Antibody variants against a bacterial arginase-family hydrolase

The target was a bacterial arginase/agmatinase/formimionoglutamate hydrolase, possibly a single domain of it: MDTVRLQGRLICRDSQEAAIVAAHLPQQIELTRAEPGCISFAVDATEDPLVWTVDEEFEDAASFRAHQERVRDSDWGRATERIERAYTIDGL

The starting antibody Fv, with heavy (HC) and light (LC) chains each numbered sequentially, was: VH: QVQLVQSGAEVKKPGASVKVSCKASGYTFTDYRMHWVRQAPGQGLEWMGYILPHVGFTNYHQNFKDRVTMTRDTSISTAYMELSRLRSDDTAVYYCARDLTPTGTDAGMGPWGQGTTVTVSS VL: DIVMSQSPSSLSASVGDRVTITCKSSQSLDYLGFRHIRLAWYQQKPGKSPKLLIYWVSNLASGVPDRFSGSGSGTDFTLTISSLQPEDFATYYCQQSVLGVTFGQGTKLEIK

Predicted starting complex, target first:
Amino acid sequence: MDTVRLQGRLICRDSQEAAIVAAHLPQQIELTRAEPGCISFAVDATEDPLVWTVDEEFEDAASFRAHQERVRDSDWGRATERIERAYTIDGL
Amino acid sequence: QVQLVQSGAEVKKPGASVKVSCKASGYTFTDYRMHWVRQAPGQGLEWMGYILPHVGFTNYHQNFKDRVTMTRDTSISTAYMELSRLRSDDTAVYYCARDLTPTGTDAGMGPWGQGTTVTVSS
Amino acid sequence: DIVMSQSPSSLSASVGDRVTITCKSSQSLDYLGFRHIRLAWYQQKPGKSPKLLIYWVSNLASGVPDRFSGSGSGTDFTLTISSLQPEDFATYYCQQSVLGVTFGQGTKLEIK
């Protein structure tokens, strides 16, 4: 099994960070789902307005790495850089 | 001057629990993650997990997730680590350590508390 | 876990020597989309808390003498002490924080 799966949470410190996530998320979803090798990408609100769940899967390590490089230099990556990420990654 | 001051040494029997406190001063407690790291006699450093004090979110190392509970009281800027079902190989010095930076950039840990010795013996 | 392996486990050196300690990770530390490689080095003297020396591979923490330096990428990292001083007797640990946190097993440096 060569797929890469990332699961976890984005944990915002306050409502300002939560608003940033909400504002940038639609474009992040659209762009990520269009990437070669993206099997699935979901970022969902939870009952806690500061917490979002993240679940994403990619065909292989190369497609996952390409995704991470695009995100780092993207509007999403810049806007959410300081938001706490508690992730696990399987398949690397 | 940032300080982390931990509670005093503990001697426990196997099967008991211990709760170590870490009182922070000199900075905004809720802006930084707080880690717990232990060190058995003559051994290296072992990361146990962290707490994000603003919201109380915790991330535990798999070896401890069934026995450790990390909490905080933001009104007194204090973090707590409780380890249950103690056994003799839990004998160690337990440290709290703050992230260096207030962002999730993981620039290492500092400052560290002075350490709390926990001895588990029958 | 990302395993961090240090080499050597111990060494002896004289005042004034150049000392290099290496740390190898079981996975690359630089491809998870972070802006910095999350690799740090700590010094610990007997009976004392660890002290942060270097973060993000090569950035000196505040108050750390410039005889300490760090380098590396991918899976291979080094800590260098350019001119060893008597106060540098200690155990040194590398640490990753890319996926959780893991420390290397430590390198004990003894001064002749």

All structures and changes in binding described here were computed, not measured.

Round 1 changed HC Arg33, salt-bridged to target Glu84, to Lys, and HC Thr105, which had no lasting contact, to Leu. Computed binding rose sharply, and this variant became the parent. Lysine kept the salt bridge, leucine lay against target Glu81 and Arg82, and HC Gly104 gained a backbone hydrogen bond to Glu84. The added packing may have helped, though neither mutation was tested alone.

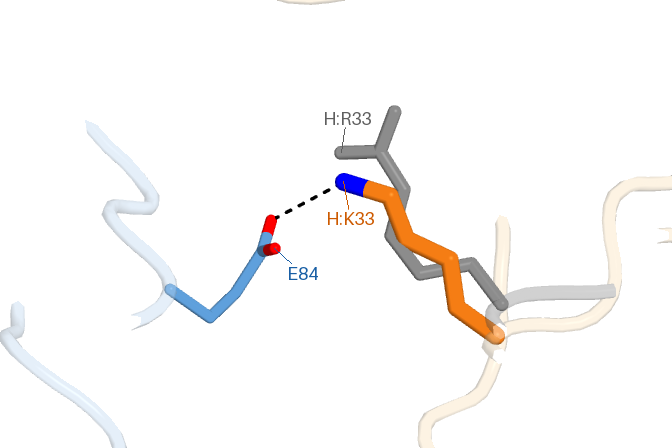
HC Arg33 to Lys beside target Glu84, with the old side chain gray, the new one orange and target residues blue. Here and below, any dashes link polar atoms that lie close in one sampled model; a bond that most other predictions lack is treated as absent in the text.

Round 2 mutated LC Leu99, which touched target Ile89, to Tyr. This was predicted to impair binding. Tyrosine still reached Ile89, but LC Tyr31 lost target Leu92, and LC Leu32 lost target Phe64 and Ile89. The larger ring may have nudged the neighboring loop off this hydrophobic patch.

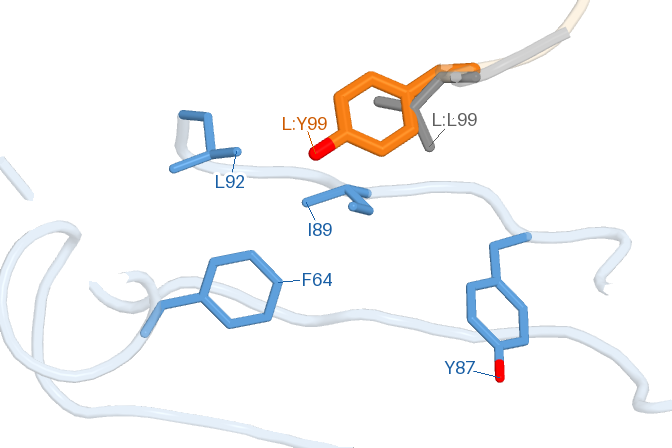
LC Leu99 to Tyr, with target Phe64, Tyr87, Ile89 and Leu92.

Round 3 paired HC His54 to Asp with LC Gly33 to Lys. The histidine had touched target Arg13 and hydrogen-bonded to the Cys12 backbone, while the glycine's backbone bonded to target Gln68. By the model, the variant was far less likely to bind. It could not be placed reliably, leaving the cause unclear.

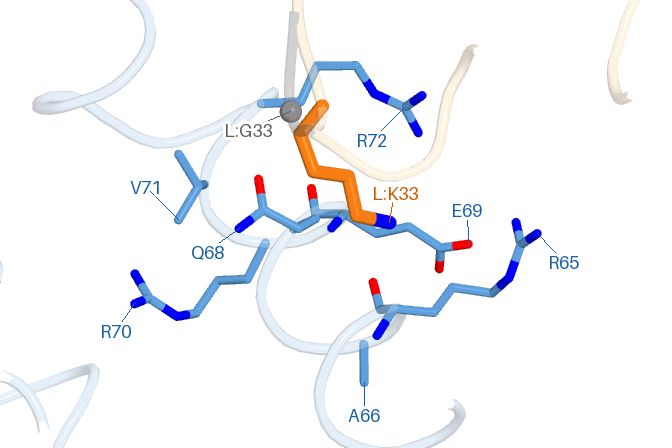
LC Gly33 to Lys, overlaid on the parent's pose, with target Arg65 through Arg72.

Round 4 took LC Tyr31, resting on target Phe64 and Leu92, to Trp. Computed binding hardly moved, and the parent stayed. Tryptophan kept Leu92 and exchanged Phe64 for target Arg65, apparently an even trade.

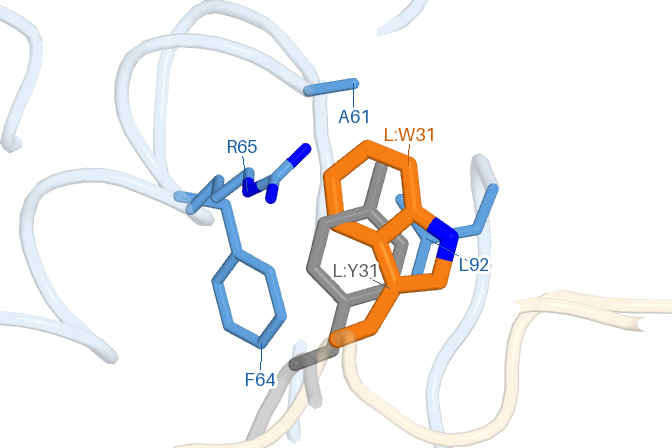
LC Tyr31 to Trp, with target Ala61, Phe64, Arg65 and Leu92.

Round 5 combined HC Gly104 to Asn with LC Leu32 to His. The glycine's backbone had bonded to target Glu84, and the leucine had contacted target Phe64, Gln68 and Ile89. The pair was predicted to destabilize the complex greatly. No dependable pose emerged, so a poor match between polar histidine and the hydrophobic patch was only one possible cause.

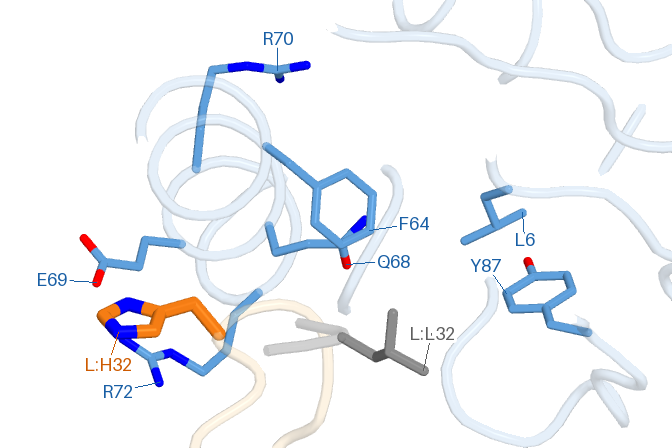
LC Leu32 to His, overlaid on the parent's pose, near target Phe64, Gln68 and Tyr87.

Round 6 changed only HC Gly104, the backbone partner of target Glu84, to Lys. Computed binding went down. That bond disappeared, lysine found no lasting partner, HC His54 lost its bond to target Cys12, and HC Leu105 left target Glu81. Glycine probably allowed a loop shape that was hard to keep with a side chain.

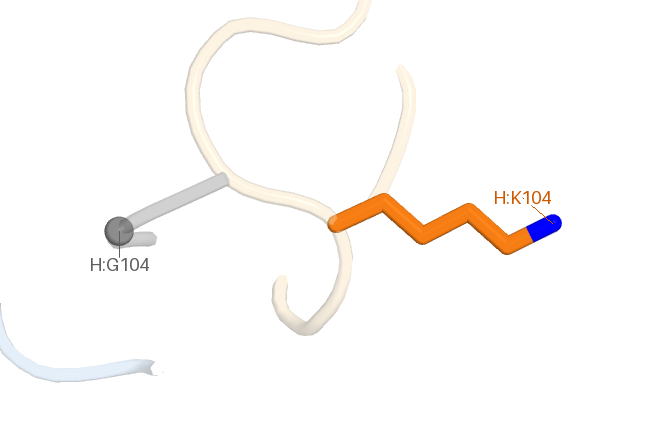
HC Gly104 to Lys, with the parent overlaid on the new pose and no target residue near enough to draw.

Round 7 changed LC Tyr31, on target Phe64 and Leu92, to Leu, and LC Gly33, backbone-bonded to target Gln68, to Phe. Together they were predicted to improve binding, and both entered the parent. Leucine met target Ile89, while phenylalanine settled among target Leu6, Phe64, His67, Gln68 and Val71. LC Asp30 also gained a backbone bond to target Arg65. Burying a ring against the helix was a plausible benefit, but its share was not isolated.

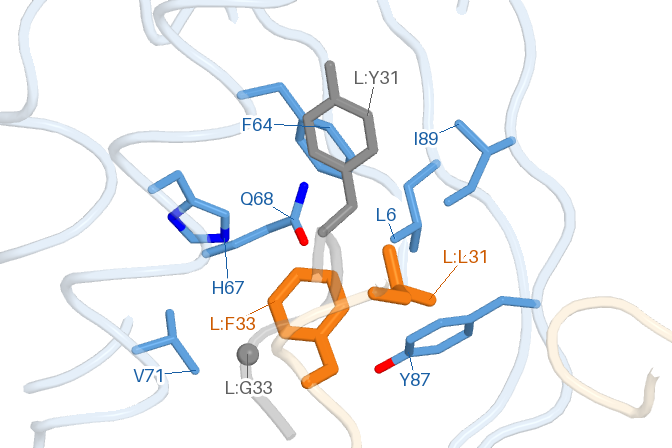
LC Gly33 to Phe and LC Tyr31 to Leu, near target Leu6, Phe64, His67, Gln68, Val71 and Ile89.

Round 8 mutated HC Lys33, salt-bridged to target Glu84, to Val, and LC Leu31, touching target Ile89, to His. Computed binding fell steeply, and the pose was uncertain. Valine could not form the salt bridge and histidine added polarity at a hydrophobic contact, so either could have contributed.

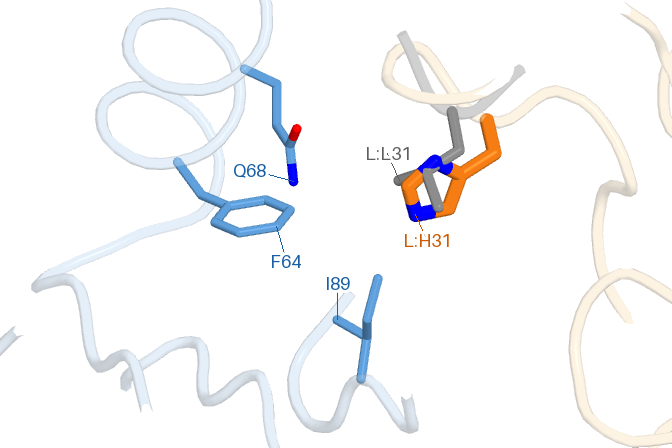
LC Leu31 to His, with target Phe64, Gln68 and Ile89.

In round 9, LC Leu31, lying against target Ile89, went to Ser alone. The model rated this variant much less likely to bind. Serine held no consistent contact, and LC Asp30 lost its salt bridge and backbone bond to target Arg65. A sizable nonpolar surface at LC position 31 seemed to anchor the surrounding loop.

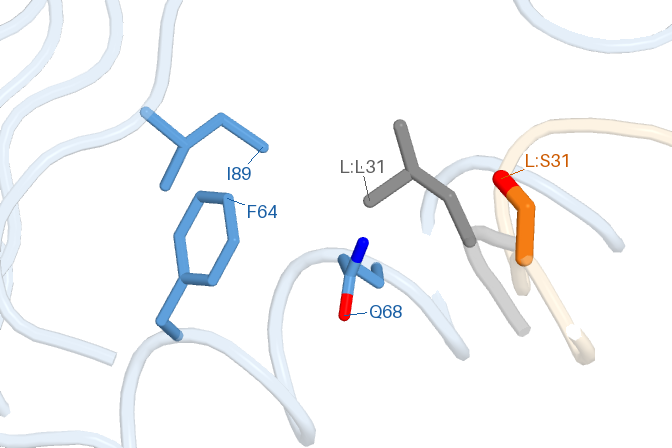
LC Leu31 to Ser, with target Phe64, Gln68 and Ile89.

Round 10 joined HC Phe57 to Trp with HC Gly104 to Asp. The phenylalanine had covered target Arg9, Ile11 and Ala86, and the glycine had bonded to target Glu84. The combination was predicted to impair binding severely. Tryptophan kept the same partners, whereas aspartate bonded to the target Arg85 backbone but sat close to Glu84. Repulsion between the two acids was the likelier cause, though unproven.

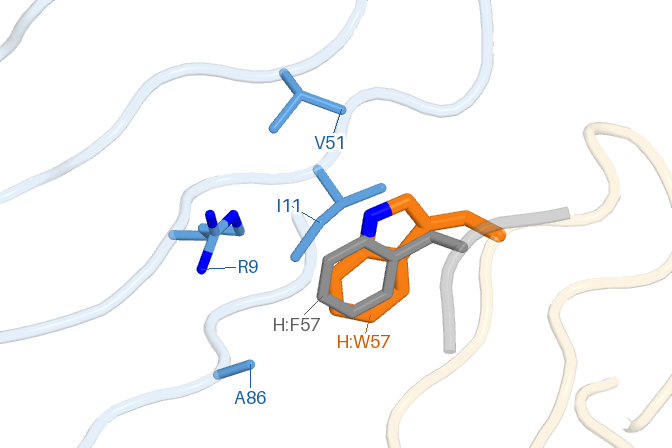
HC Phe57 to Trp, with target Arg9, Ile11, Val51 and Ala86.

Round 11 changed HC Phe57, on target Arg9, Ile11 and Ala86, to Thr, and LC Leu32, on target Arg65, Gln68 and Glu69, to Ala. Computed binding declined. Threonine retained only Ile11, and alanine gave up Arg65 and a backbone bond to Gln68. Either smaller side chain may have buried too little surface.

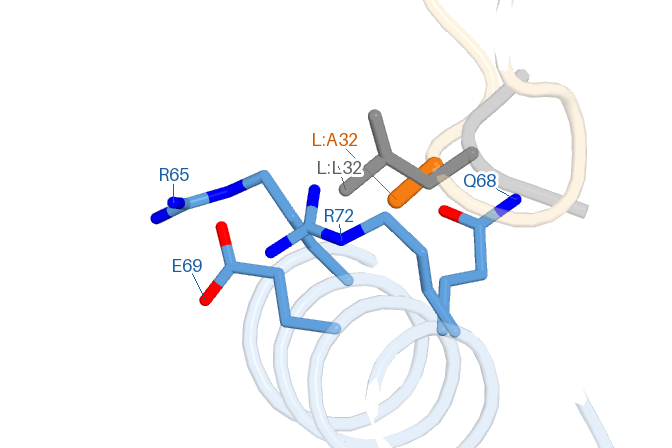
LC Leu32 to Ala, with target Arg65, Gln68, Glu69 and Arg72.

Round 12 took HC Leu52, touching target Ile11, to Ile, and HC Gly104, bonded to target Glu84, to Leu. These mutations were predicted to destabilize the complex. Isoleucine kept Ile11, but the new leucine only grazed target Arg82, probably too little to repay the lost backbone bond.

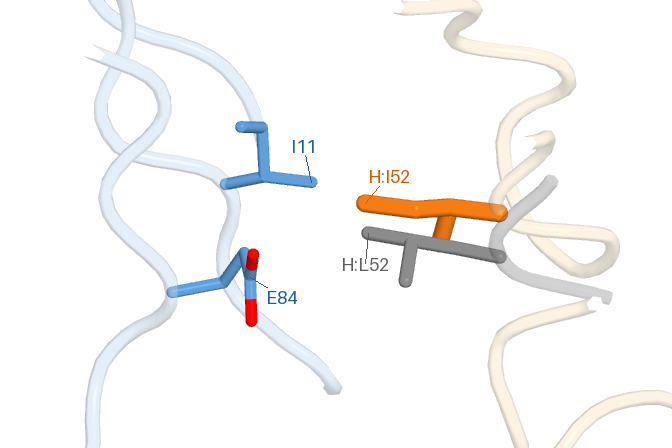
HC Leu52 to Ile, with target Ile11 and Glu84.

Round 13 changed the same partners of target Ile11 and Glu84, HC Leu52 and HC Gly104, both to Trp. Computed binding stayed about level, and neither was kept. HC Trp52 reached target Ile11 and Arg13, while HC Trp104 leaned on target Glu81 and Arg82. The broad rings may have offset the missing hydrogen bond.

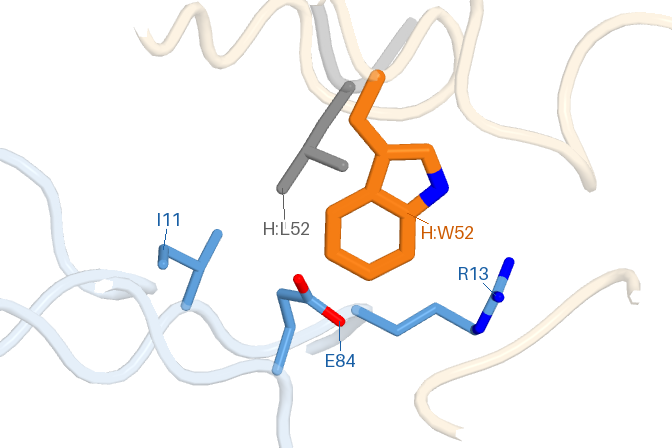
HC Leu52 to Trp, with target Ile11, Arg13 and Glu84.

Round 14 mutated LC Leu31, on target Ile89, to Phe. By the model, binding was about as likely as before, so leucine remained. The ring added target Phe64 and Gln68, but LC Phe33 lost target Leu6, suggesting that the two rings competed for one patch.

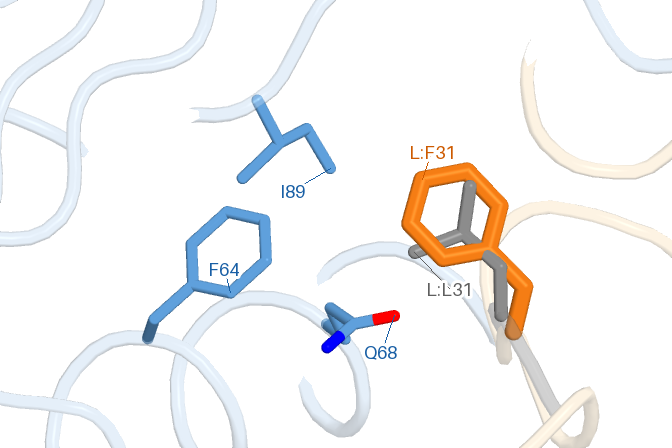
LC Leu31 to Phe, with target Phe64, Gln68 and Ile89.

Round 15 changed HC Phe57, covering target Arg9, Ile11 and Ala86, to Leu, and HC Gly104, bonded to target Glu84, to Trp. Predicted binding was essentially unchanged, and the parent was retained. Leucine made only glancing contacts, but tryptophan met target Cys12, Arg13 and Glu84. New backbone bonds linked HC Thr58 to target Arg9 and HC Pro102 to Arg13, so gains and losses may have canceled.

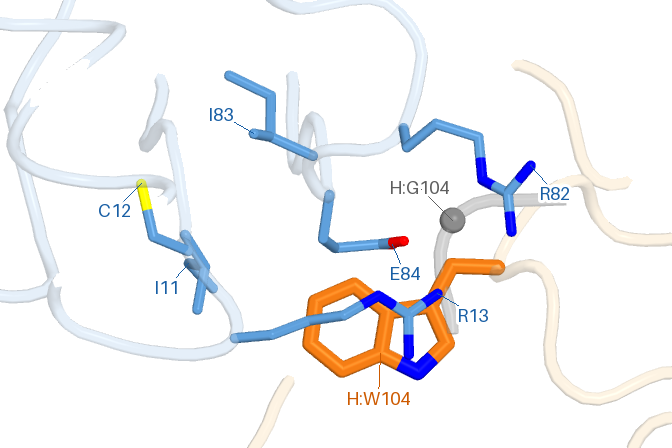
HC Gly104 to Trp, near target Cys12, Arg13, Arg82 and Glu84.

Round 16 mutated HC Val55, which rested on target Leu50, to Ile. This was predicted to stabilize the complex and was kept. Isoleucine merely brushed target Ile11, Asp48, Leu50 and Val51, so the contacts did not clearly explain the gain.

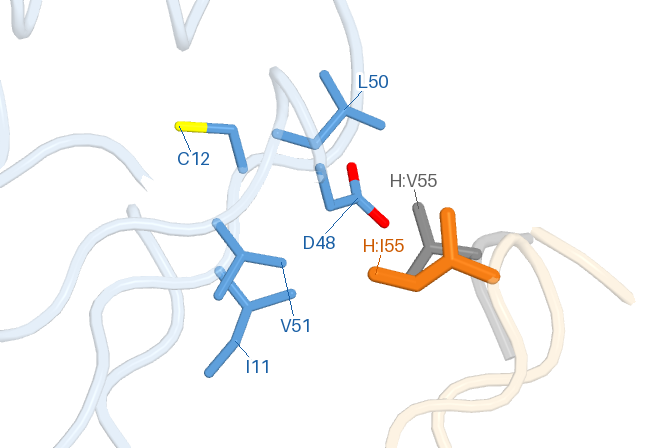
HC Val55 to Ile, with target Ile11, Cys12, Asp48, Leu50 and Val51.

The round 16 variant was the best overall, with computed binding far above the start. It carried HC Arg33 to Lys, HC Val55 to Ile, HC Thr105 to Leu, LC Tyr31 to Leu and LC Gly33 to Phe: VH: QVQLVQSGAEVKKPGASVKVSCKASGYTFTDYKMHWVRQAPGQGLEWMGYILPHIGFTNYHQNFKDRVTMTRDTSISTAYMELSRLRSDDTAVYYCARDLTPTGLDAGMGPWGQGTTVTVSS VL: DIVMSQSPSSLSASVGDRVTITCKSSQSLDLLFFRHIRLAWYQQKPGKSPKLLIYWVSNLASGVPDRFSGSGSGTDFTLTISSLQPEDFATYYCQQSVLGVTFGQGTKLEIK

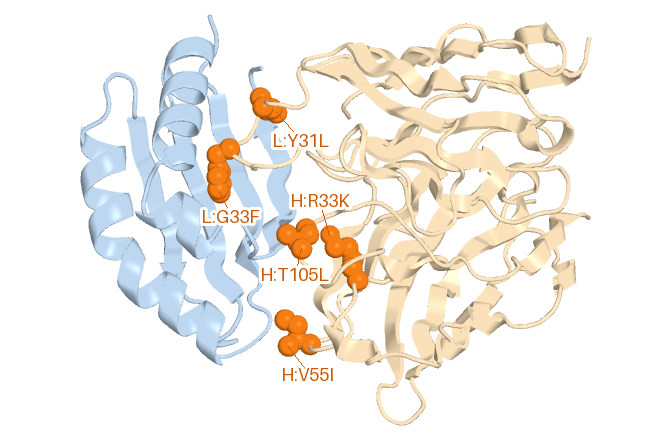
The final complex, with the target pale blue, the binder pale orange and side chains that differ from the start as orange spheres.

On the heavy chain, the predictions favored a positive charge and hydrogen bonds around target Glu84, supplied by HC Lys33, HC Tyr50 and the HC Gly104 backbone. Beside these, HC Leu52 and HC Phe57 gave target Ile11 nonpolar cover, HC His54 bonded to the target Cys12 backbone, and HC Leu105 met target Arg82. Isoleucine was preferred to valine at HC position 55.

On the light chain, they favored leucine or an aromatic residue at position 31, facing target Phe64, Ile89 and Leu92, and leucine over tyrosine at position 99. In the final model, LC Phe33 lay against target Val71, Arg72, Gly77, Glu81 and Arg85, a shift that left its exact seat uncertain, and LC Arg35 formed a salt bridge with Glu81.

The clearest things to avoid, by the model, were serine at LC position 31, tyrosine at LC position 99 and lysine at HC position 104. Paired mutations argued less directly against removing the HC Lys33 charge, shrinking HC Phe57 and LC Leu32 together, or putting an acid at HC position 104, where only variants with tryptophan matched glycine.